# Substitutions in a minibinder against DsrT

A phenylalanine on a loop marked this site on bacterial DsrT, a putative component of the dissimilatory sulfate reduction system. An 86-residue minibinder laid its strands against that loop and the target's helices. All structures and binding effects described here came from calculation, not experiment.

Target sequence: MTLEKFLSLKRADILKKWFDLILETYPADTSTFLRNQKNPFTNPVGNTIYQGMEKILDELTGQASGILSEFLDNIIRVRAVQDFLPSQAVSFVFSLKKVIREELRQSFQGSPPYEEVLSLEDKIDALALSSFDLFMKCREKLYDIKANEMRNMTFRLLQRVNDIGGGGEKRNDPTESNEDNAKEKEVSQ

Starting binder sequence: SAEEKAEELKKKVVKDIEKKFNVDLTDRVYLVEETDDQKIFYFRASNDDLTISGFIYIWNKEGRFAANAFVKDEDGKQIGIFPKSL

A model of the two together, with the target as the first chain:
């Protein structure tokens, strides 16, 4: 039996175990909510994670063709907005290797096809590296958003201070590193 | 049109989130993904008691939506997830 055929037969068991592992990274109440993943209108986050895992597994096992980076990005985007370290956020990709090895140990009759397993695990490792890149891109975007919000807030506050002061004093804003001064206030209006 | 209805749905979802969590989402809702079938928005806001962040999903052609919000307390600890309420 080829590895691909075995993984196709065990698809449901692998997906369930893999999904359980990513959900274990969440607090118990959140994990319980996310587990009910079939309805995207009541649980879009859980549905997105499960759908992404399903499509990744199908692509890796030759059951479907698609863009792995898109499926991965959908999952990583959700994880990037949360308080995970990068390793915690992407560790679920490595967990697929563990799930597959355990399934082979439990259910594969005879010696598993060693070269096929190594080739699949190389693909999973490459996917993990891509996951880190996607995670960093998402975090950089979120940090840019936060920085923009702080600059806009600070600019509005400095504009109000200049208006209240009424003094014509040349004044700083904290987002301007001209050493604490400036007056360009219209953006907040 | 489908685009106009999607924008109306987004506005309604934003208002519901603002009311439920007592937060201001003005200029805090960002388009992060768009396909033929859906738009996905990210949001984040805080008040004195909590911080929320999450996603709004709009299915343009179906005129439907979903949203989830992850809720953190004032110490930054994740304490829950808000399901789509509707």
């Amino acid at each position: 039996m080829t590895l691909e055929k075995f993984l196709s037969l065990k698809r449901a068991d692998i997906l369930k175990k893999w999904f359980d592992l990513i959900l274990e990274t969440y607090p118990a109440d959140t994990s319980t909510f996310l587990r009910n993943q079939k309805n995207p209108f009541t649980n879009p986050v859980g549905n997105t994670i499960y759908q992404g895992m399903e499509k990744i597994l199908d692509e890796l096992t030759g059951q479907a063709s698609g863009i792995l980076s898109e499926f991965l990005d959908n999952i990583i985007r959700v994880r990037a907005v949360q308080d995970f370290l990068p390793s915690q956020a992407v560790s679920f990709v490595f967990s697929l290797k563990k799930v597959i090895r355990e399934e082979l140990r439990q259910s594969f009759q005879g010696s598993p096809p060693y070269e096929e397993v190594l080739s699949l695990e190389d693909k999973i490792d490459a996917l993990a590296l891509s996951s880190f890149d996607l995670f960093m891109k998402c975090r950089e975007k979120l940090y840019d958003i936060k920085a923009n919000e702080m600059r806009n807030m600070t600019f509005r506050l400095l504009q109000r201070v200049n208006d209240i002061g009424g003094g014509g004093e040349k004044r700083n804003d904290p987002t301007e590193s001209n050493e604490d001064n400036a007056k360009e206030k219209e953006v907040s209006q | 049109s489908a685009e106009e209805k999607a924008e109306e749905l987004k506005k309604k979802v934003v208002k519901d989130i603002e009311k439920k969590f007592n937060v201001d989402l003005t200029d805090r809702v960002y388009l992060v993904e768009e396909t033929d079938d859906q738009k996905i928005f990210y949001f984040r806001a805080s008040n004195d008691d909590l911080t929320i962040s999450g996603f709004i999903y709009i299915w343009n052609k179906e005129g439907r939506f979903a949203a989830n919000a992850f809720v953190k307390d004032e110490d930054g600890k994740q304490i829950g997830i808000f399901p789509k309420s509707l």

## 1. W59F and K61R

With W59F and K61R, predicted binding was stronger, and both entered the parent sequence, the best design so far. On the binder's third strand, Trp59 had covered target Pro40 and Phe41, whereas the smaller Phe59 met only Phe41. Neither residue at binder position 61 made a steady contact, so the contacts left the gain unexplained.

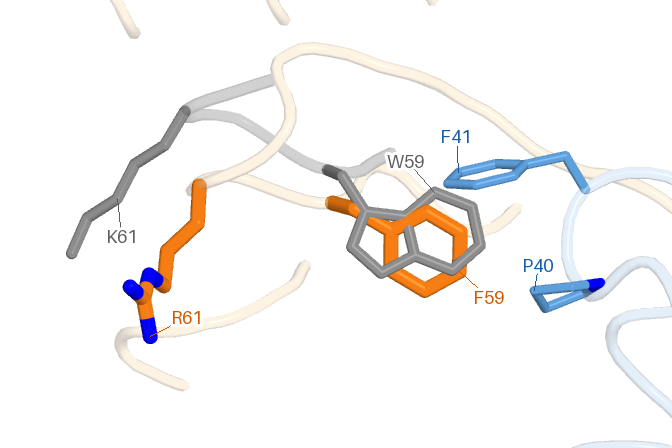
W59F and K61R near target Pro40 and Phe41, with old side chains gray, new ones orange and target residues blue. The close-ups each come from a single predicted structure, whose polar contacts are dashed; the text counts only contacts that most of the models share.

## 2. E33T

The calculation favored E33T, which was carried forward. Glu33, on the binder's first strand, had formed a salt bridge with target Arg77 but sat close to target Asp73. Threonine hydrogen-bonded to that arginine instead, probably preserving a polar partnership while relieving repulsion between the acids.

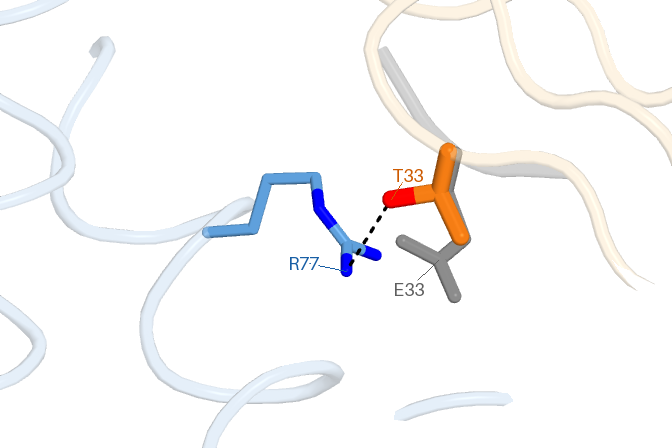
E33T beside target Arg77.

## 3. K11E, F55D and R64K

The modelled interaction became much stronger with K11E, F55D and R64K, and this candidate became the parent sequence. Phe55, on the binder's third strand, had touched target Arg77, Val78 and Val81; aspartate retained only Val81. Binder Lys64 still met target Phe41, and position 11, in the binder's helix, remained without a steady contact.

The binder shifted, bringing its Val32 against target Val81 and Leu142. Removing a bulky ring may have allowed a better fit, although no substitution was tested alone.

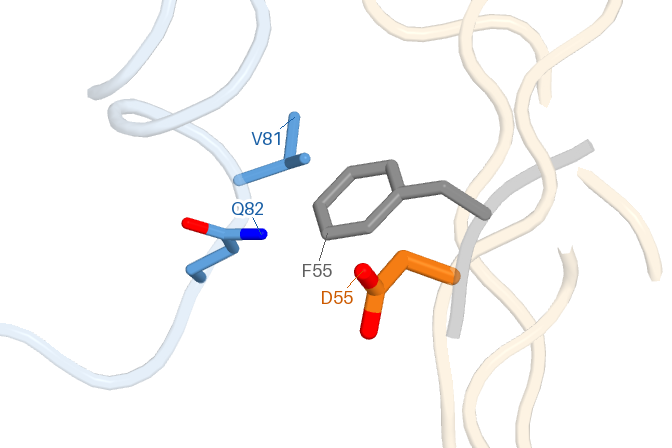
F55D near target Val81 and Gln82, with the old binder superimposed on the new pose.

## 4. I40V, Y42S and Y57R

Combining I40V, Y42S and Y57R made predicted binding much weaker. On the binder's second strand, Val40 kept target Val81 but lost Arg77 and Val78. Binder Tyr42 had lain against target Leu142, Ile145 and Lys146, while serine only grazed Val81 and Leu142. Binder Arg57 lacked the tyrosine's hydrogen bond to target Gln82. Reduced nonpolar coverage plausibly contributed, and the parent sequence stood.

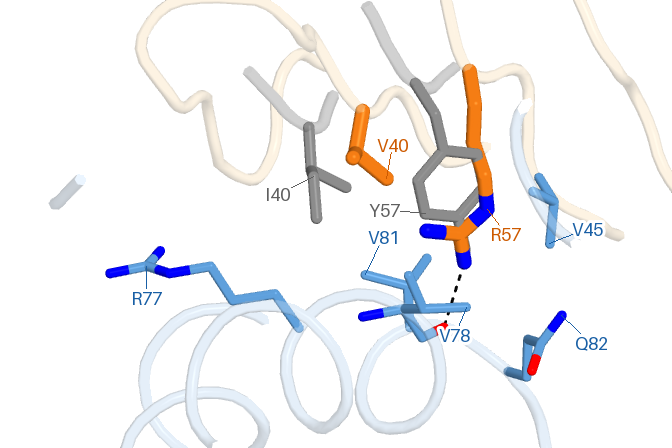
Y57R and I40V among target Val45, Arg77, Val78, Val81 and Gln82.

## 5. E34D and F59N

E34D with F59N was strongly disfavored by the calculation and was dropped. In the parent sequence, binder Phe59 now rested on target Pro44, Val45 and Thr48; asparagine met target Phe41 instead as the binder moved. Binder position 34 lost a faint contact with target Arg77. An amide probably suited the largely nonpolar patch less well than a ring, though the substitutions were not separated.

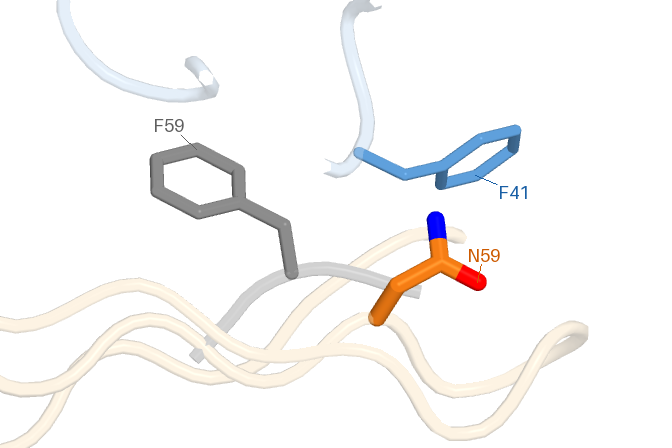
F59N near target Phe41, with the old binder overlaid on the new pose.

## 6. I81V

I81V left predicted binding essentially unchanged and was not adopted. On the binder's fifth strand, valine still reached target Phe33. Binder Pro83 lost that ring, while binder Ser85 gained target Phe41. A slightly smaller branched side chain apparently sufficed.

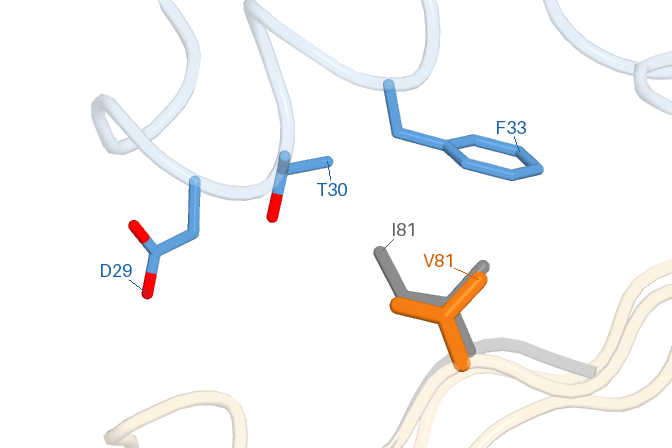
I81V beside target Asp29, Thr30 and Phe33.

## 7. Y57F

The calculation was indifferent to Y57F, so tyrosine stayed. Binder Tyr57 had hydrogen-bonded to target Gln82 and the backbone of target Val78. Phenylalanine lacked those bonds but contacted target Val45, Val78, Val81 and Gln82. The hydrogen bond from binder Tyr30 to target Glu149 also disappeared. Either these bonds added little, or broader packing compensated.

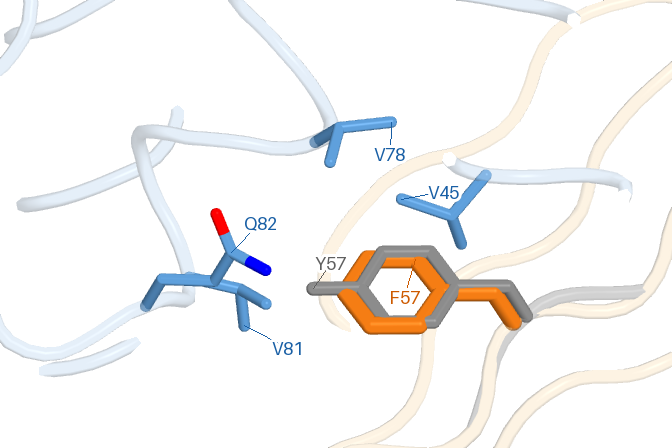
Y57F among target Val45, Val78, Val81 and Gln82.

## 8. R28K, Q38L and P83H

Predicted binding was far weaker with R28K, Q38L and P83H, and none was kept. Arg28, in a binder loop, had formed a salt bridge with target Glu149. Binder Gln38 had brushed target Thr48, Asn74, Arg77 and Val78, and binder Pro83 had rested against target Phe33 and Thr42. The candidate could not be placed reliably on DsrT, leaving its contacts and the cause uncertain.

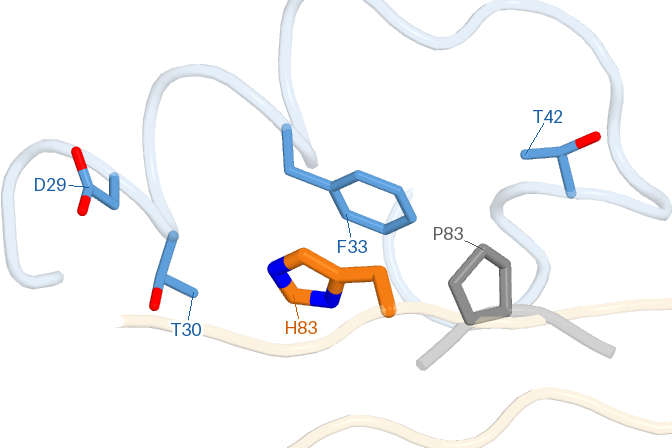
P83H near target Asp29, Thr30, Phe33 and Thr42, with the candidate overlaid on the earlier design's pose.

## 9. K84M

K84M made the modelled interaction much weaker and was discarded. Lys84, on the binder's fifth strand, had only skimmed target Phe41, and methionine found no steady partner. The binder shifted, its Val32 leaving target Val81 and Leu142 and its Thr35 leaving target Arg77. Those losses may have mattered, but the local contacts did not explain the movement.

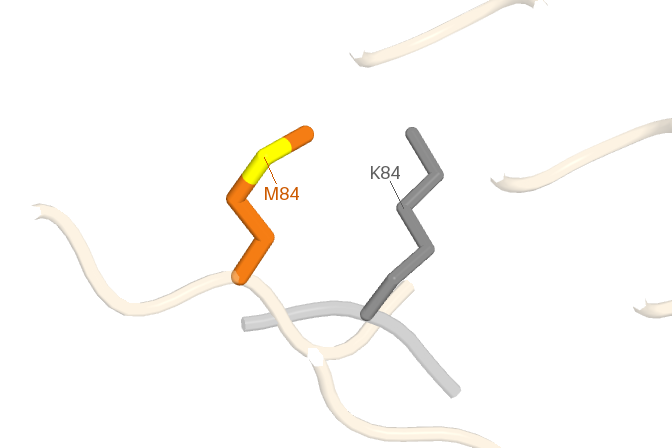
K84M with the old binder superimposed on the new pose and no target residue close enough to draw.

## 10. Y42Q, F70G and I81L

The candidate carrying Y42Q, F70G and I81L was heavily disfavored by the calculation and set aside. Binder Gln42 kept target Leu142 and hydrogen-bonded to the backbone of target Val81, but lost Ile145 and Lys146. On the binder's fourth strand, glycine erased Phe70's contacts with target Thr30, Phe33 and Val45. Binder Leu81 still met target Phe33. Removing the aromatic rings likely cost more than the new bond returned.

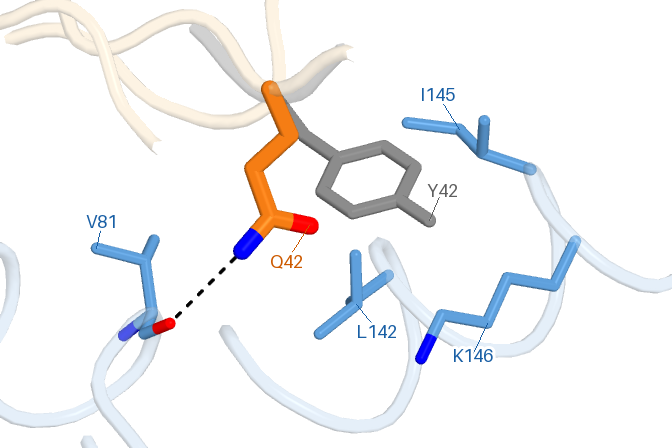
Y42Q among target Val81, Leu142, Ile145 and Lys146.

## 11. I81A

With I81A, predicted binding was weaker, so isoleucine remained. Alanine no longer reached target Phe33, and binder Phe70 and Pro83 also lost packing. Given that valine was tolerated, binder position 81 seemed to need enough bulk to touch the target's ring and support nearby contacts.

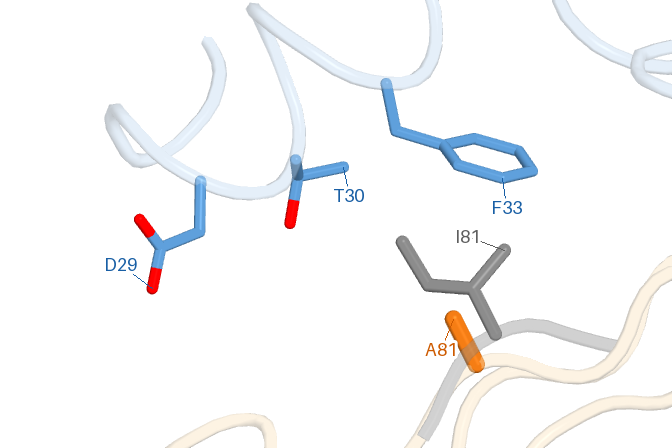
I81A beside target Asp29, Thr30 and Phe33.

## 12. Y30W and E34D

Y30W and E34D gave a much weaker modelled interaction and were not retained. Tyr30, on the binder's first strand, had contacted target Ile145 and hydrogen-bonded to target Glu149. The larger tryptophan kept Ile145 but exchanged Glu149 for target Lys185, while binder Asp34 had no steady partner. The binder shifted, separating its Val32 from target Val81 and Leu142. Because E34D also appeared in candidate 5, tryptophan could not take sole blame.

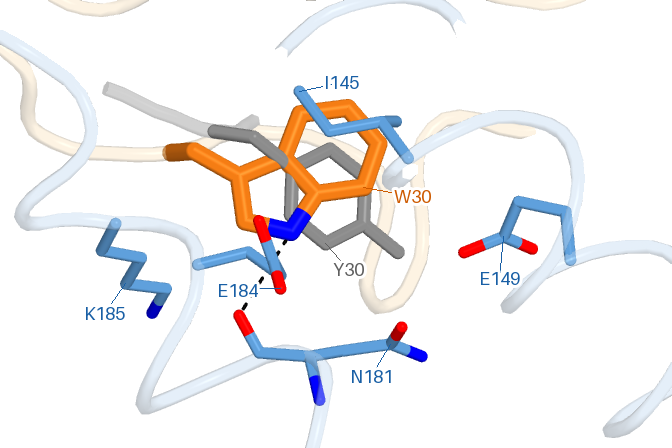
Y30W near target Ile145, Glu149, Asn181, Glu184 and Lys185, with the old binder overlaid on the new pose.

## 13. D55N

The calculation strongly disfavored D55N, and aspartate stayed. Binder Asp55 had sat against target Val81, whereas asparagine only grazed target Val78 and Val81. The binder moved, again losing packing through its Val32 and Thr35. Since the two side chains are similar in size, the carboxylate's charge or hydrogen-bonding pattern probably mattered, although no salt bridge to the target was evident.

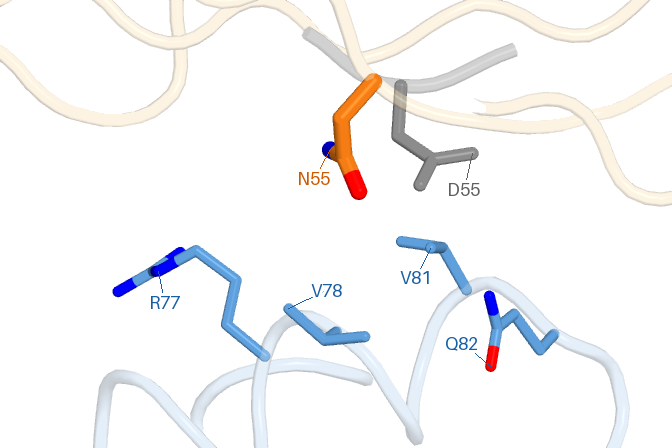
D55N near target Arg77, Val78, Val81 and Gln82, with the old binder superimposed on the new pose.

## 14. F70Y

After F70Y, predicted binding was much weaker, leaving the parent sequence unchanged. Tyrosine kept target Phe33 and Val45 but lost Thr30. Binder Asn68 also left target Phe33, and binder Tyr57 lost its bond to the backbone of target Val78. The added hydroxyl may have been too bulky or polar for this patch.

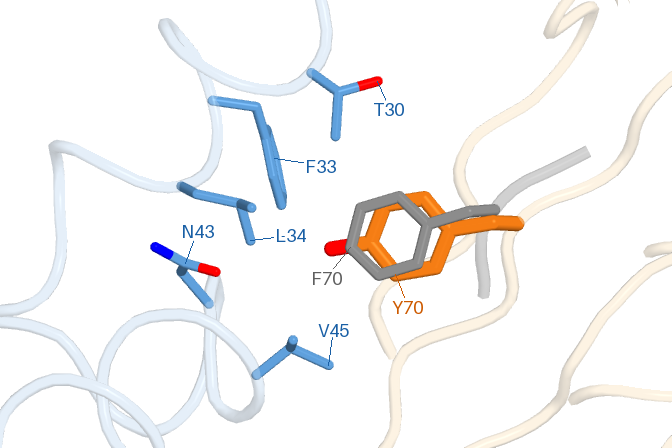
F70Y among target Thr30, Phe33, Leu34, Asn43 and Val45.

## 15. T35S, R61Y and N68S

Together, T35S, R61Y and N68S weakened the modelled interaction and were not kept. Binder Ser35 had only a light hold on target Arg77, where threonine had packed. Binder Tyr61 traded arginine's hydrogen bonds to target Asn47 and Thr48 for contact with target Pro40, Phe41 and Pro44. Binder Ser68 lost asparagine's bonds to the target backbone at Thr42 and Val45. The new aromatic packing apparently could not offset these losses.

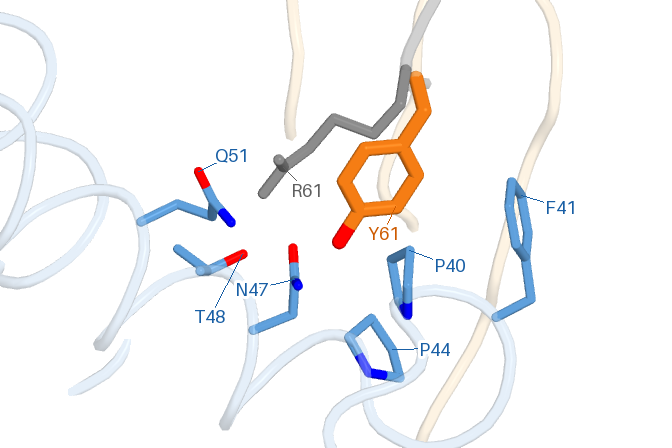
R61Y near target Pro40, Phe41, Pro44, Asn47, Thr48 and Gln51.

## What DsrT wanted from a binder

Candidate 3 was best overall, carrying K11E, E33T, F55D, W59F, K61R and R64K. Its interface was confidently modelled, and predicted binding was far stronger than at the start.

Final binder sequence: SAEEKAEELKEKVVKDIEKKFNVDLTDRVYLVTETDDQKIFYFRASNDDLTISGDIYIFNREGKFAANAFVKDEDGKQIGIFPKSL

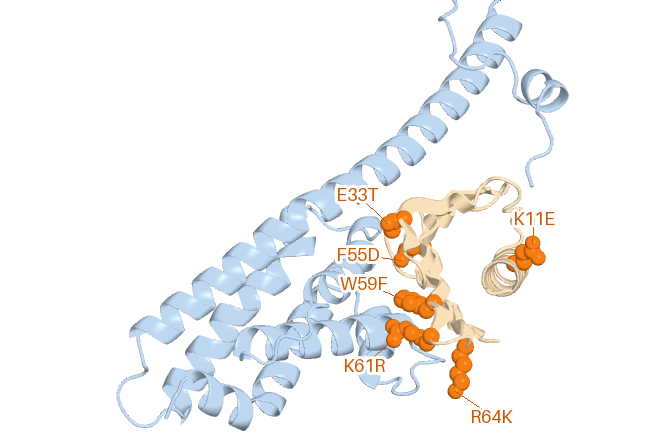
The final complex, with the target pale blue, the binder pale orange and side chains differing from the start as orange spheres.

The predictions favored broad nonpolar coverage: binder Val32, Ile40 and Tyr42 across target Val81, Leu142 and Ile145, and binder rings at 57, 59 and 70 around target Val45. Single substitutions gave the clearest preferences in the binder: threonine over glutamate at 33, aspartate over asparagine at 55, tyrosine or phenylalanine at 57, phenylalanine over tyrosine at 70, isoleucine or valine over alanine at 81, and lysine over methionine at 84.

The favored design also paired binder Arg28 and Lys72 with target Glu149 and Asp83, and made hydrogen bonds through binder Arg61 and Asn68, though none of these was tested alone. The calculation disfavored candidates that stripped away interface rings or displaced binder Val32 from target Val81, even when the substitution looked conservative.